The target is a bacterial 3'-5' exonuclease.

Target sequence: MAADVSTEVKTRADRLDPVRAPPPGLPHEISREELANLPIRRYQGEVQLVATPEDLARAMADIRQESVVGFDTETRPAFNKGEHHLPCLVQIATARAVYLFQLQRLDCAEALAELLADPGIVKVGVALAHDLRQLELLFPLAPIAVLDPGIVARRHGIKQTGLRNLAGMFLGFRIAKGMRTSNWAAPNLSAAQIGYAATDAWACRELYLRLLELGLLRRAVD

Starting nanobody, numbered sequentially along its chain: DVQLVESGGGLVQPGGSLRLSCAASGRTISDDTMGWFRQAPGKEREFVVAISFLGRTYDAVSLEGRFTISRDNAKNTVYLQINSLRPEDTAVYYCASQELDVIFDPYLDEFYGYWGQGTLVTVSS

This is the structural model for those sequences.
């Protein structure tokens, strides 16, 4: 056999094998009843709408200080034949604030593409490949340093990889639903919409930090 | 179990072309970044080309654009088109995949979690 090359590749592949037992002491699933018994949490820090170039400059100054940010998007429903669900809101969570970028009010393409391509800042989002695919309909992306906690969970044998289930399992709280299908393209977002959108991005960042604490993130080196 | 199986290697004349295939089974690879690496005898494994889950390609500059990756998600397969083959292209070519469960980087082999067993390409001197 080509033992030296085959052995090295097989050993590396074995360390990265996709299915693992769930972490000790954590459930590998969570029931609807278990979720209902958890406290509701919302992001209660600063939320900033980014709708002017001055807003964008302030947001990017904070974001550039981070090594990890939470990332999420909201889309509008398709109302017309042949219309796609286009992103209209991008949420970026830092340690200090959550920024809501209203894409129809400000051209954020260059700044967001730069962030997504920045190897020094991890962008964390649940179902992230889908969100980035949708965002690329609006402008070109070359993402680097992106991570999906749902895929991390799945590699550890967890089948419920949605944000609400992961928050319950890993963070010990539930996130209220009910805003998912609201009109995210509305010129004036309600306080409930703002709170919901900010919470999603914040929770993604919290999931990353928790998974890191639990030793569930694969490292760049052995 | 996830498997990546390369095919299409063989003996080829300098200046010729070859198309390698990598068929995936055990999971759908449409959300993966797929890469091709190669290892010549006595050399370290090196990056050749990758295609992200968004369809953007990443090339090794030293290979001068002679290597083109493409994907067919309906067939759960990626391809490597090699043009203007040179004797220094003789190597075992490996297909690999990277999910978003590590900090994503398309260039570095340590970020790829699944690997094929390789297919040998020999360019006659």
């Amino acid at each position: 056999m080509a033992a030296d090359v085959s052995t090295e590749v097989k050993t590396r592949a074995d360390r990265l094998d996709p299915v693992r037992a769930p972490p000790p002491g954590l459930p590998h699933e969570i029931s609807r009843e278990e979720l209902a018994n958890l406290p509701i949490r919302r992001y209660q820090g600063e939320v900033q709408l980014v709708a002017t170039p001055e807003d964008l400059a302030r947001a990017m100054a904070d974001i550039r200080q981070e090594s990890v940010v939470g990332f999420d998007t909201e889309t509008r429903p398709a109302f017309n034949k042949g219309e796609h669900h286009l992103p209209c809101l991008v949420q970026i969570a830092t340690a200090r604030a959550v920024y809501l970028f209203q894409l129809q009010r400000l051209d954020c393409a260059e700044a967001l593409a730069e962030l997504l391509a920045d190897p020094g800042i991890v962008k964390v989002g649940v179902a992230l490949a889908h969100d980035l695919r949708q965002l690329e309909l609006l402008f070109p992306l070359a993402p680097i340093a992106v991570l999906d906690p749902g895929i991390v969970a799945r590699r550890h044998g967890i089948k419920q990889t949605g944000l609400r289930n992961l928050a319950g399992m890993f963070l010990g709280f539930r996130i209220a639903k009910g805003m998912r299908t609201s009109n995210w393209a509305a010129p004036n977002l309600s306080a409930a919409q703002i709170g919901y959108a900010a919470t999603d991005a914040w929770a993604c960042r919290e999931l990353y930090l928790r998974l890191l604490e639990l030793g569930l993130l694969r490292r760049a080196v052995d | 179990d996830v498997q990546l199986v390369e095919s299409g290697g063989g003996l080829v004349q300098p200046g010729g072309s070859l198309r390698l295939s990598c068929a995936a089974s055990g999971r759908t690879i449409s959300d993966d970044t797929m890469g091709w690496f190669r290892q010549a005898p006595g050399k370290e494994r090196e990056f050749v080309v990758a295609i992200s889950f968004l369809g953007r390609t990443y090339d090794a500059v030293s290979l001068e654009g002679r290597f083109t990756i493409s994907r067919d998600n309906a067939k759960n397969t990626v391809y490597l088109q090699i043009n203007s083959l040179r004797p220094e292209d003789t190597a075992v070519y490996y297909c690999a995949s990277q999910e978003l469960d590590v900090i994503f980087d398309p260039y570095l082999d340590e970020f790829y979690g699944y690997w094929g067993q390789g297919t040998l390409v020999t360019v006659s001197s």

All structures and binding effects here come from computed models of the complex, not from measurements.

Q: The nanobody's Asp101, in CDR3, forms salt bridges with target Arg155 and Arg218 and rests against Ile151 and Val152, while its Phe111 touches target Ala220. What happens with asparagine in place of Asp101 and tyrosine in place of Phe111?

A: Predicted affinity is lower, so the starting design remains the template for the next mutant. The pose shifts, Asn101 keeps only target Ile151, and Tyr111 meets target Arg15. The lost salt bridges are a likely cause, though the two substitutions are not separated.

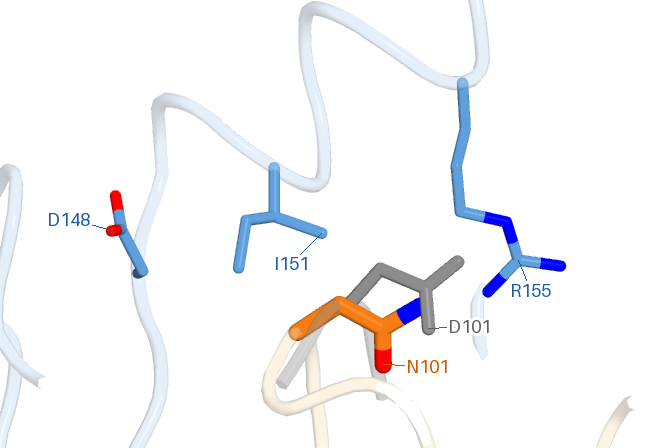
Asparagine (orange) in place of Asp101 (gray, old binder overlaid on the new pose), with target Asp148, Ile151 and Arg155 (blue). The close-ups each come from a single predicted structure, whose polar contacts are dashed; the text follows the consensus of the predictions, so the two can differ.

Q: Phe53 in CDR2 lies against target Ala129 and Leu132, and Ile103 in CDR3 against target Val122 and Ala145. What do threonine in place of Phe53 and glutamine in place of Ile103 do?

A: The mutant is far less likely to bind, by the model. No reliable placement emerges, plausibly because polar side chains suit these two hydrophobic patches poorly.

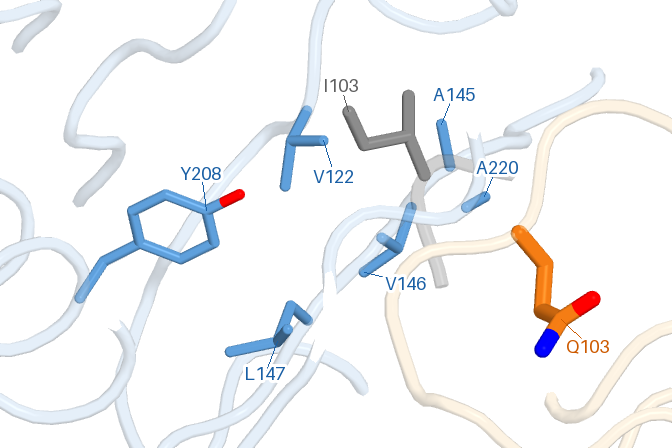
Glutamine in place of Ile103, near target Val122, Ala145 and Leu147.

Q: Arg56 in CDR2 pairs with target Glu136, hydrogen-bonds to the Leu141 backbone and touches Ala142. What follows from valine in place of Arg56, with leucine in place of Phe111, the neighbor of target Ala220?

A: The pair is predicted to be beneficial, and this mutant becomes the template. Val56 keeps the contact with target Ala142, while Leu111 only grazes target Leu16 and Ala220. The salt bridge appears dispensable, but the contacts do not explain the gain.

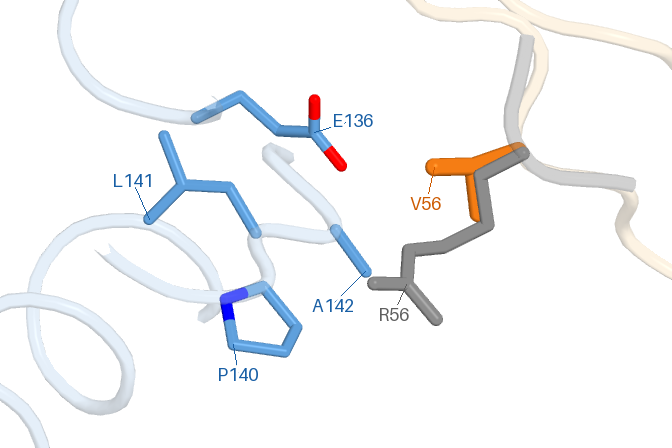
Valine in place of Arg56, near target Glu136, Leu141 and Ala142.

Q: Leu54 in CDR2 nestles among target Leu132, Arg133 and Pro143, and Gly113 in CDR3 just brushes target Leu16. How does a mutant fare with serine in place of Leu54 and leucine in place of Gly113?

A: Its predicted affinity is much lower, and its position on the target is uncertain. Serine is probably too small and polar to fill the site of Leu54, although added bulk at 113 could also contribute.

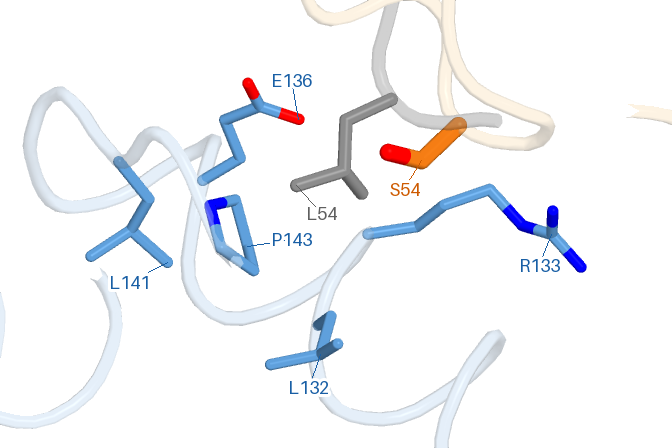
Serine in place of Leu54, near target Leu132, Arg133 and Pro143.

Q: Leu100 in CDR3 sits against target Asp148, and their backbones share a hydrogen bond. What is the effect of arginine in place of Leu100?

A: This single substitution is predicted to be highly deleterious, leaving no dependable model of the complex. Arginine might seem a good partner for aspartate, but its long, charged side chain may fit badly beside target Val146 and Ile151.

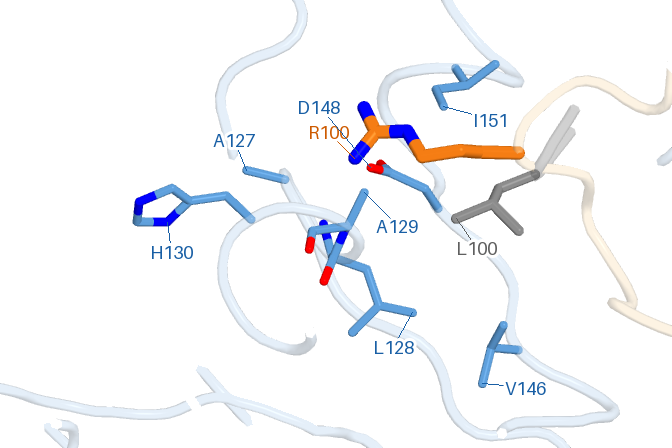
Arginine in place of Leu100, overlaid on the earlier pose, with target Val146, Asp148 and Ile151.

Q: Arg27 in CDR1 lies near the like charge of target Arg154. Tyr58 in CDR2 hydrogen-bonds to the backbone of target Pro143 and touches Ile144. What about tyrosine in place of Arg27 and lysine in place of Tyr58?

A: By the model, this mutant is less likely to bind. Neither new residue holds a steady contact, and binder Tyr114 loses its hydrogen bond to target Arg155. Losing the Tyr58 contacts may outweigh any relief from charge repulsion.

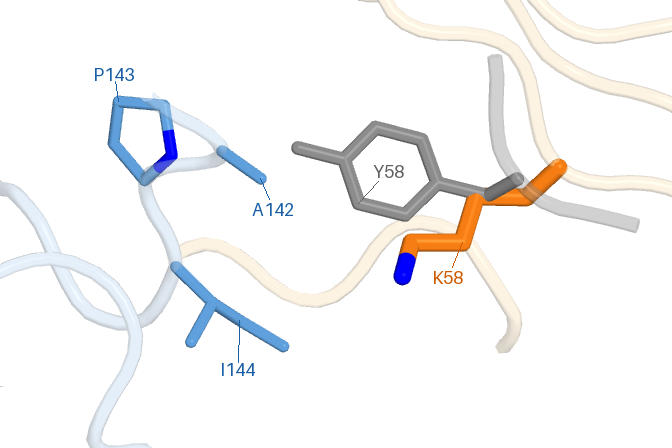
Lysine in place of Tyr58, near target Ala142, Pro143 and Ile144.

Q: Glu110 in CDR3 leans on target Ala220. What does aspartate in place of Glu110 do?

A: Predicted affinity is higher, and the substitution joins the template. Asp110 lies against target Arg15 and forms a salt bridge with it. The shorter side chain seems to put the same charge in a more useful spot.

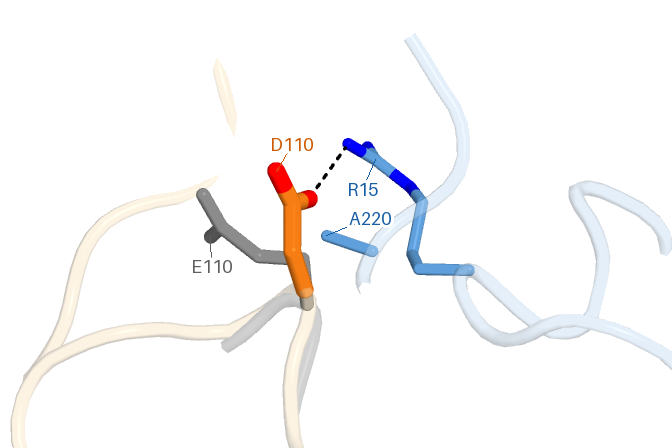
Aspartate in place of Glu110, with target Arg15 and Ala220.

Q: In CDR3, Phe104 covers target Pro143, Ile144 and Val146, and its backbone hydrogen-bonds to those of Ala145 and Val146. Binder Tyr114 rests on target Arg155 and hydrogen-bonds to it. What comes of isoleucine in place of Phe104 and glutamine in place of Tyr114?

A: Together they are predicted to be helpful, and both are carried forward. Ile104 keeps the backbone bonds and the Val146 contact, while Gln114 has no steady partner. The pose shifts, bringing binder Leu100 against target Asp148 and Ile151, and binder Asp109 against target Arg12. This reseating may explain the gain, which cannot be assigned to either substitution alone.

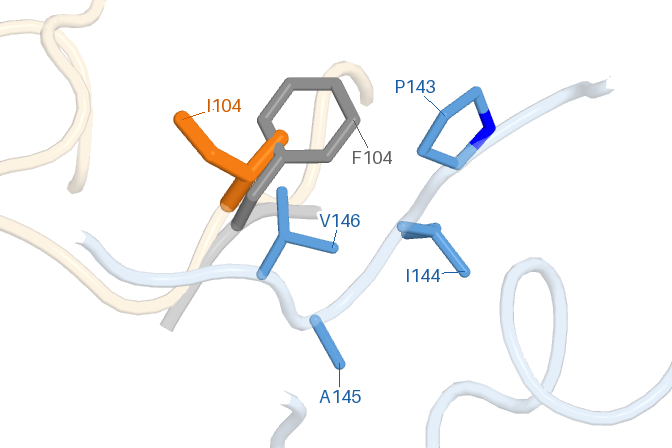
Isoleucine in place of Phe104, beside target Pro143, Ile144, Ala145 and Val146.

Q: Ser30 in CDR1 hydrogen-bonds through its backbone to target Arg133, whereas Leu108 in CDR3 makes no lasting contact. What happens with aspartate in place of Ser30 and lysine in place of Leu108?

A: The mutant is more likely to bind, by the model, and takes over as the template. Asp30 keeps the backbone bond and Lys108 finds no partner, so direct contacts do not explain the result. Longer-range attraction between Asp30 and target Arg133 is one possibility.

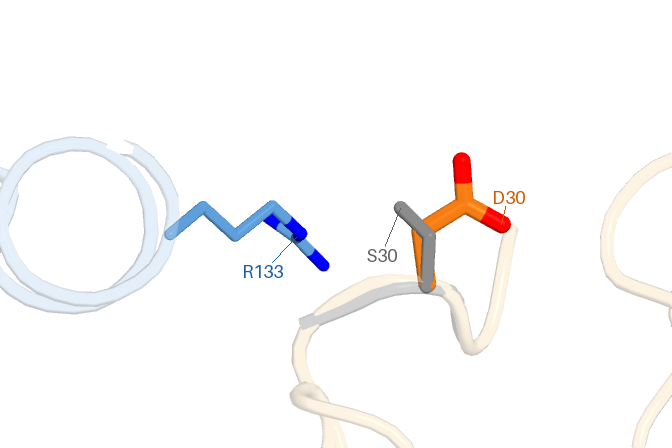
Aspartate in place of Ser30, beside target Arg133.

Q: In CDR3, Leu111 now rests on target Ala220, and Gly113 skims target Ala13, Leu16 and Arg218. How do proline in place of Leu111 and leucine in place of Gly113 fare?

A: The pair is predicted to be about neutral, and the template is unchanged. Pro111 has no steady contact, Leu113 reaches target Arg218, and binder Tyr58 picks up target Ala142 and Ile144. Gains and losses may cancel. Tolerance of Leu113 here also hints that Ser54 was the main problem in the earlier pairing.

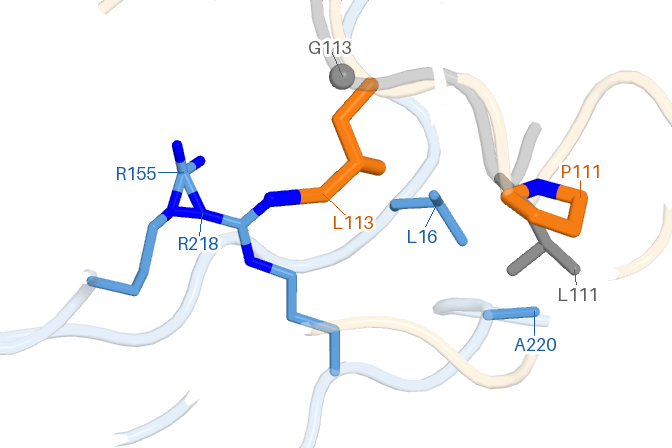
Proline in place of Leu111 and leucine in place of Gly113, near target Leu16, Arg218 and Ala220.

Q: Asp31 in CDR1 touches target Ala129 and forms a salt bridge with Arg133, while binder Asp101 bridges target Arg155 and Arg218. What results from asparagine in place of Asp31 and tyrosine in place of Asp101?

A: Predicted affinity is far lower. In a shifted pose, Asn31 keeps Ala129 and hydrogen-bonds to Arg133, and Tyr101 spreads over target Pro18, Ile151, Val152 and Arg155. Extra packing apparently cannot make up for the missing salt bridges.

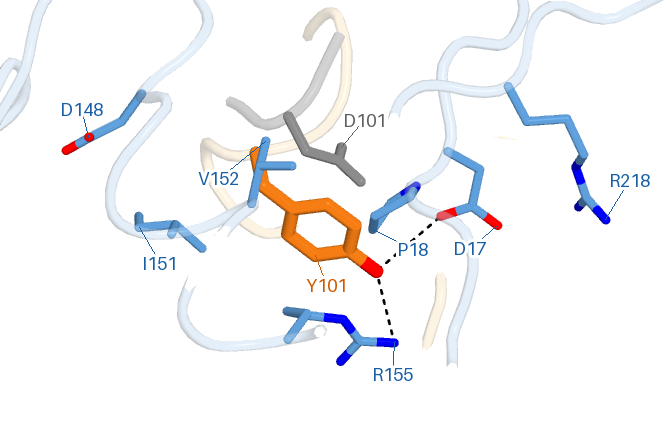
Tyrosine in place of Asp101, near target Pro18, Ile151, Arg155 and Arg218.

Q: Besides its salt bridges, binder Asp101 contacts target Ile151 and Val152. What does leucine in place of Asp101 do on its own?

A: It is predicted to be very harmful. Leu101 touches target Ile151, Val152 and Arg155 but forms no salt bridge. The pose shifts, and backbone bonds to target Asp148 and Ala145 disappear. This isolates position 101 and suggests that its charge helps hold CDR3 in register.

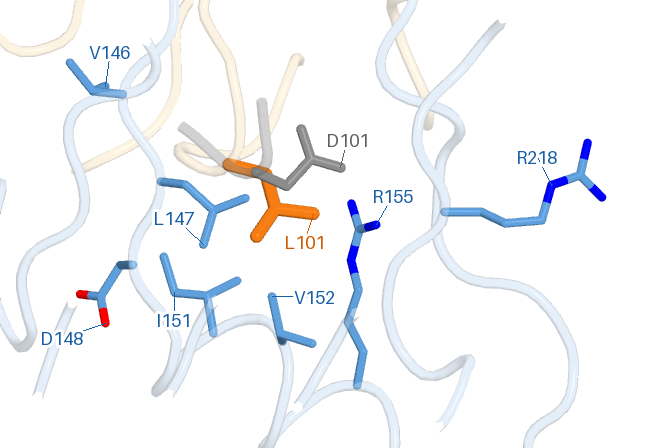
Leucine in place of Asp101, near target Ile151, Val152, Arg155 and Arg218.

Q: Binder Phe53 presses on target Ala129 and Leu132, and binder Gly113 is in slight contact with target Ala13, Leu16 and Arg218. What about alanine in place of Phe53 and tyrosine in place of Gly113?

A: By the model, the nanobody is much less likely to bind. It adopts a different pose, in which neither new residue steadily engages the target. Both mutants lacking Phe53 fare badly, suggesting that the ring matters, though each carries a second substitution.

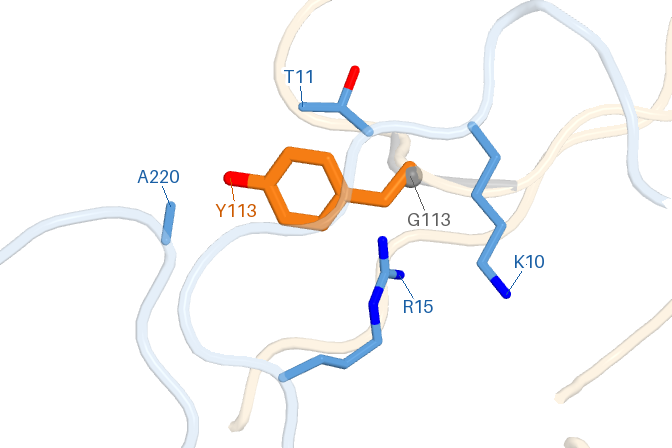
Tyrosine in place of Gly113, with the old binder overlaid on the new pose, near target Thr11, Arg15 and Ala220.

Q: Binder Tyr58 hydrogen-bonds to the backbone of target Pro143, and binder Asp101 pairs with target Arg155 and Arg218. What follows from aspartate in place of Tyr58 and asparagine in place of Asp101?

A: The combination is predicted to be strongly deleterious. Asp58 has no stable partner, Asn101 touches target Asp148 and Ile151, and the shifted pose loses backbone bonds to target Ala145, Val146 and Asp148. Every uncharged replacement at 101 accompanies a decline, consistent with a need for charge, although losing Tyr58 may add to the cost.

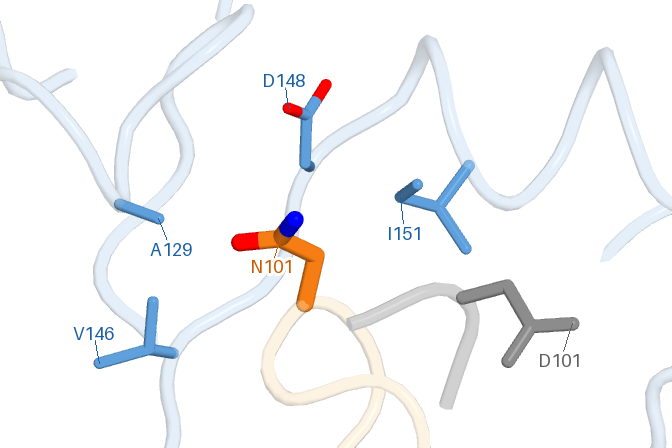
Asparagine in place of Asp101, with the old binder overlaid on the new pose, near target Val146, Asp148 and Ile151.

Q: Binder Leu54 sits among target Leu132, Arg133, Glu136, Leu141 and Pro143, whose backbone accepts a hydrogen bond from binder Tyr58. What is the effect of tyrosine in place of Leu54 and phenylalanine in place of Tyr58?

A: Predicted affinity is much lower. In a different pose, Tyr54 contacts target Ala129, Leu132 and Val146 and takes over the bond to Pro143, which Phe58 scarcely reaches. Tyrosine may be too large for the leucine's site, and the missing hydroxyl at 58 may also matter.

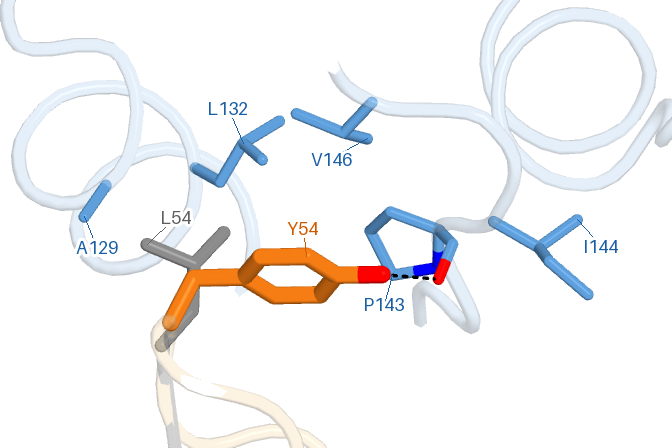
Tyrosine in place of Leu54, with the old binder overlaid on the new pose, near target Ala129, Leu132, Pro143 and Val146.

The best design overall is the last template, carrying Asp30, Val56, Ile104, Lys108, Asp110, Leu111 and Gln114. Its interface is modelled with confidence, and its predicted affinity is far higher than that of the starting nanobody.

Final sequence: DVQLVESGGGLVQPGGSLRLSCAASGRTIDDDTMGWFRQAPGKEREFVVAISFLGVTYDAVSLEGRFTISRDNAKNTVYLQINSLRPEDTAVYYCASQELDVIIDPYKDDLYGQWGQGTLVTVSS

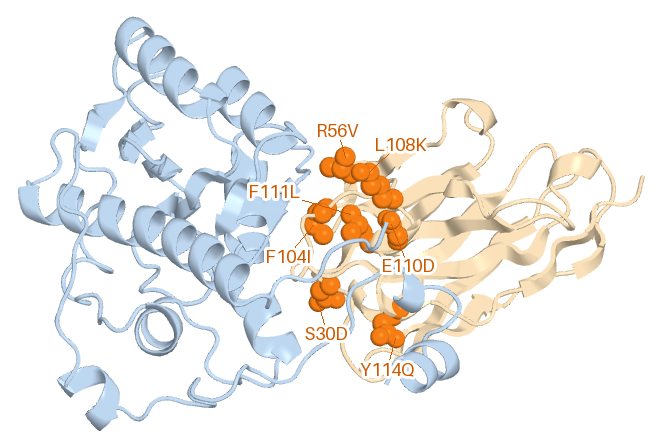
The final complex, with the target pale blue, the binder pale orange and side chains that differ from the start as orange spheres.

Against this target, the predictions favor acidic side chains facing its arginines. Binder Asp101, paired with target Arg155 and Arg218, has the clearest support, and aspartate is preferred to glutamate at 110, near target Arg15. Binder Asp31, Glu99 and Asp109 supply further salt bridges.

They also favor a CDR3 backbone bonded to target Ala145, Val146 and Asp148, with aliphatic side chains at binder positions 100, 103 and 104. In CDR2, they point to an aromatic ring at 53 and a leucine-sized side chain at 54, both against target Leu132, and a hydrogen-bonding tyrosine at 58. Apart from positions 100, 101 and 110, the evidence for these side-chain choices comes from paired substitutions.

The changes to avoid, by the model, are removing the charge at 101, putting arginine at 100, making the hydrophobic residues at 53, 54 and 103 small or polar, and enlarging 54 or replacing Tyr58.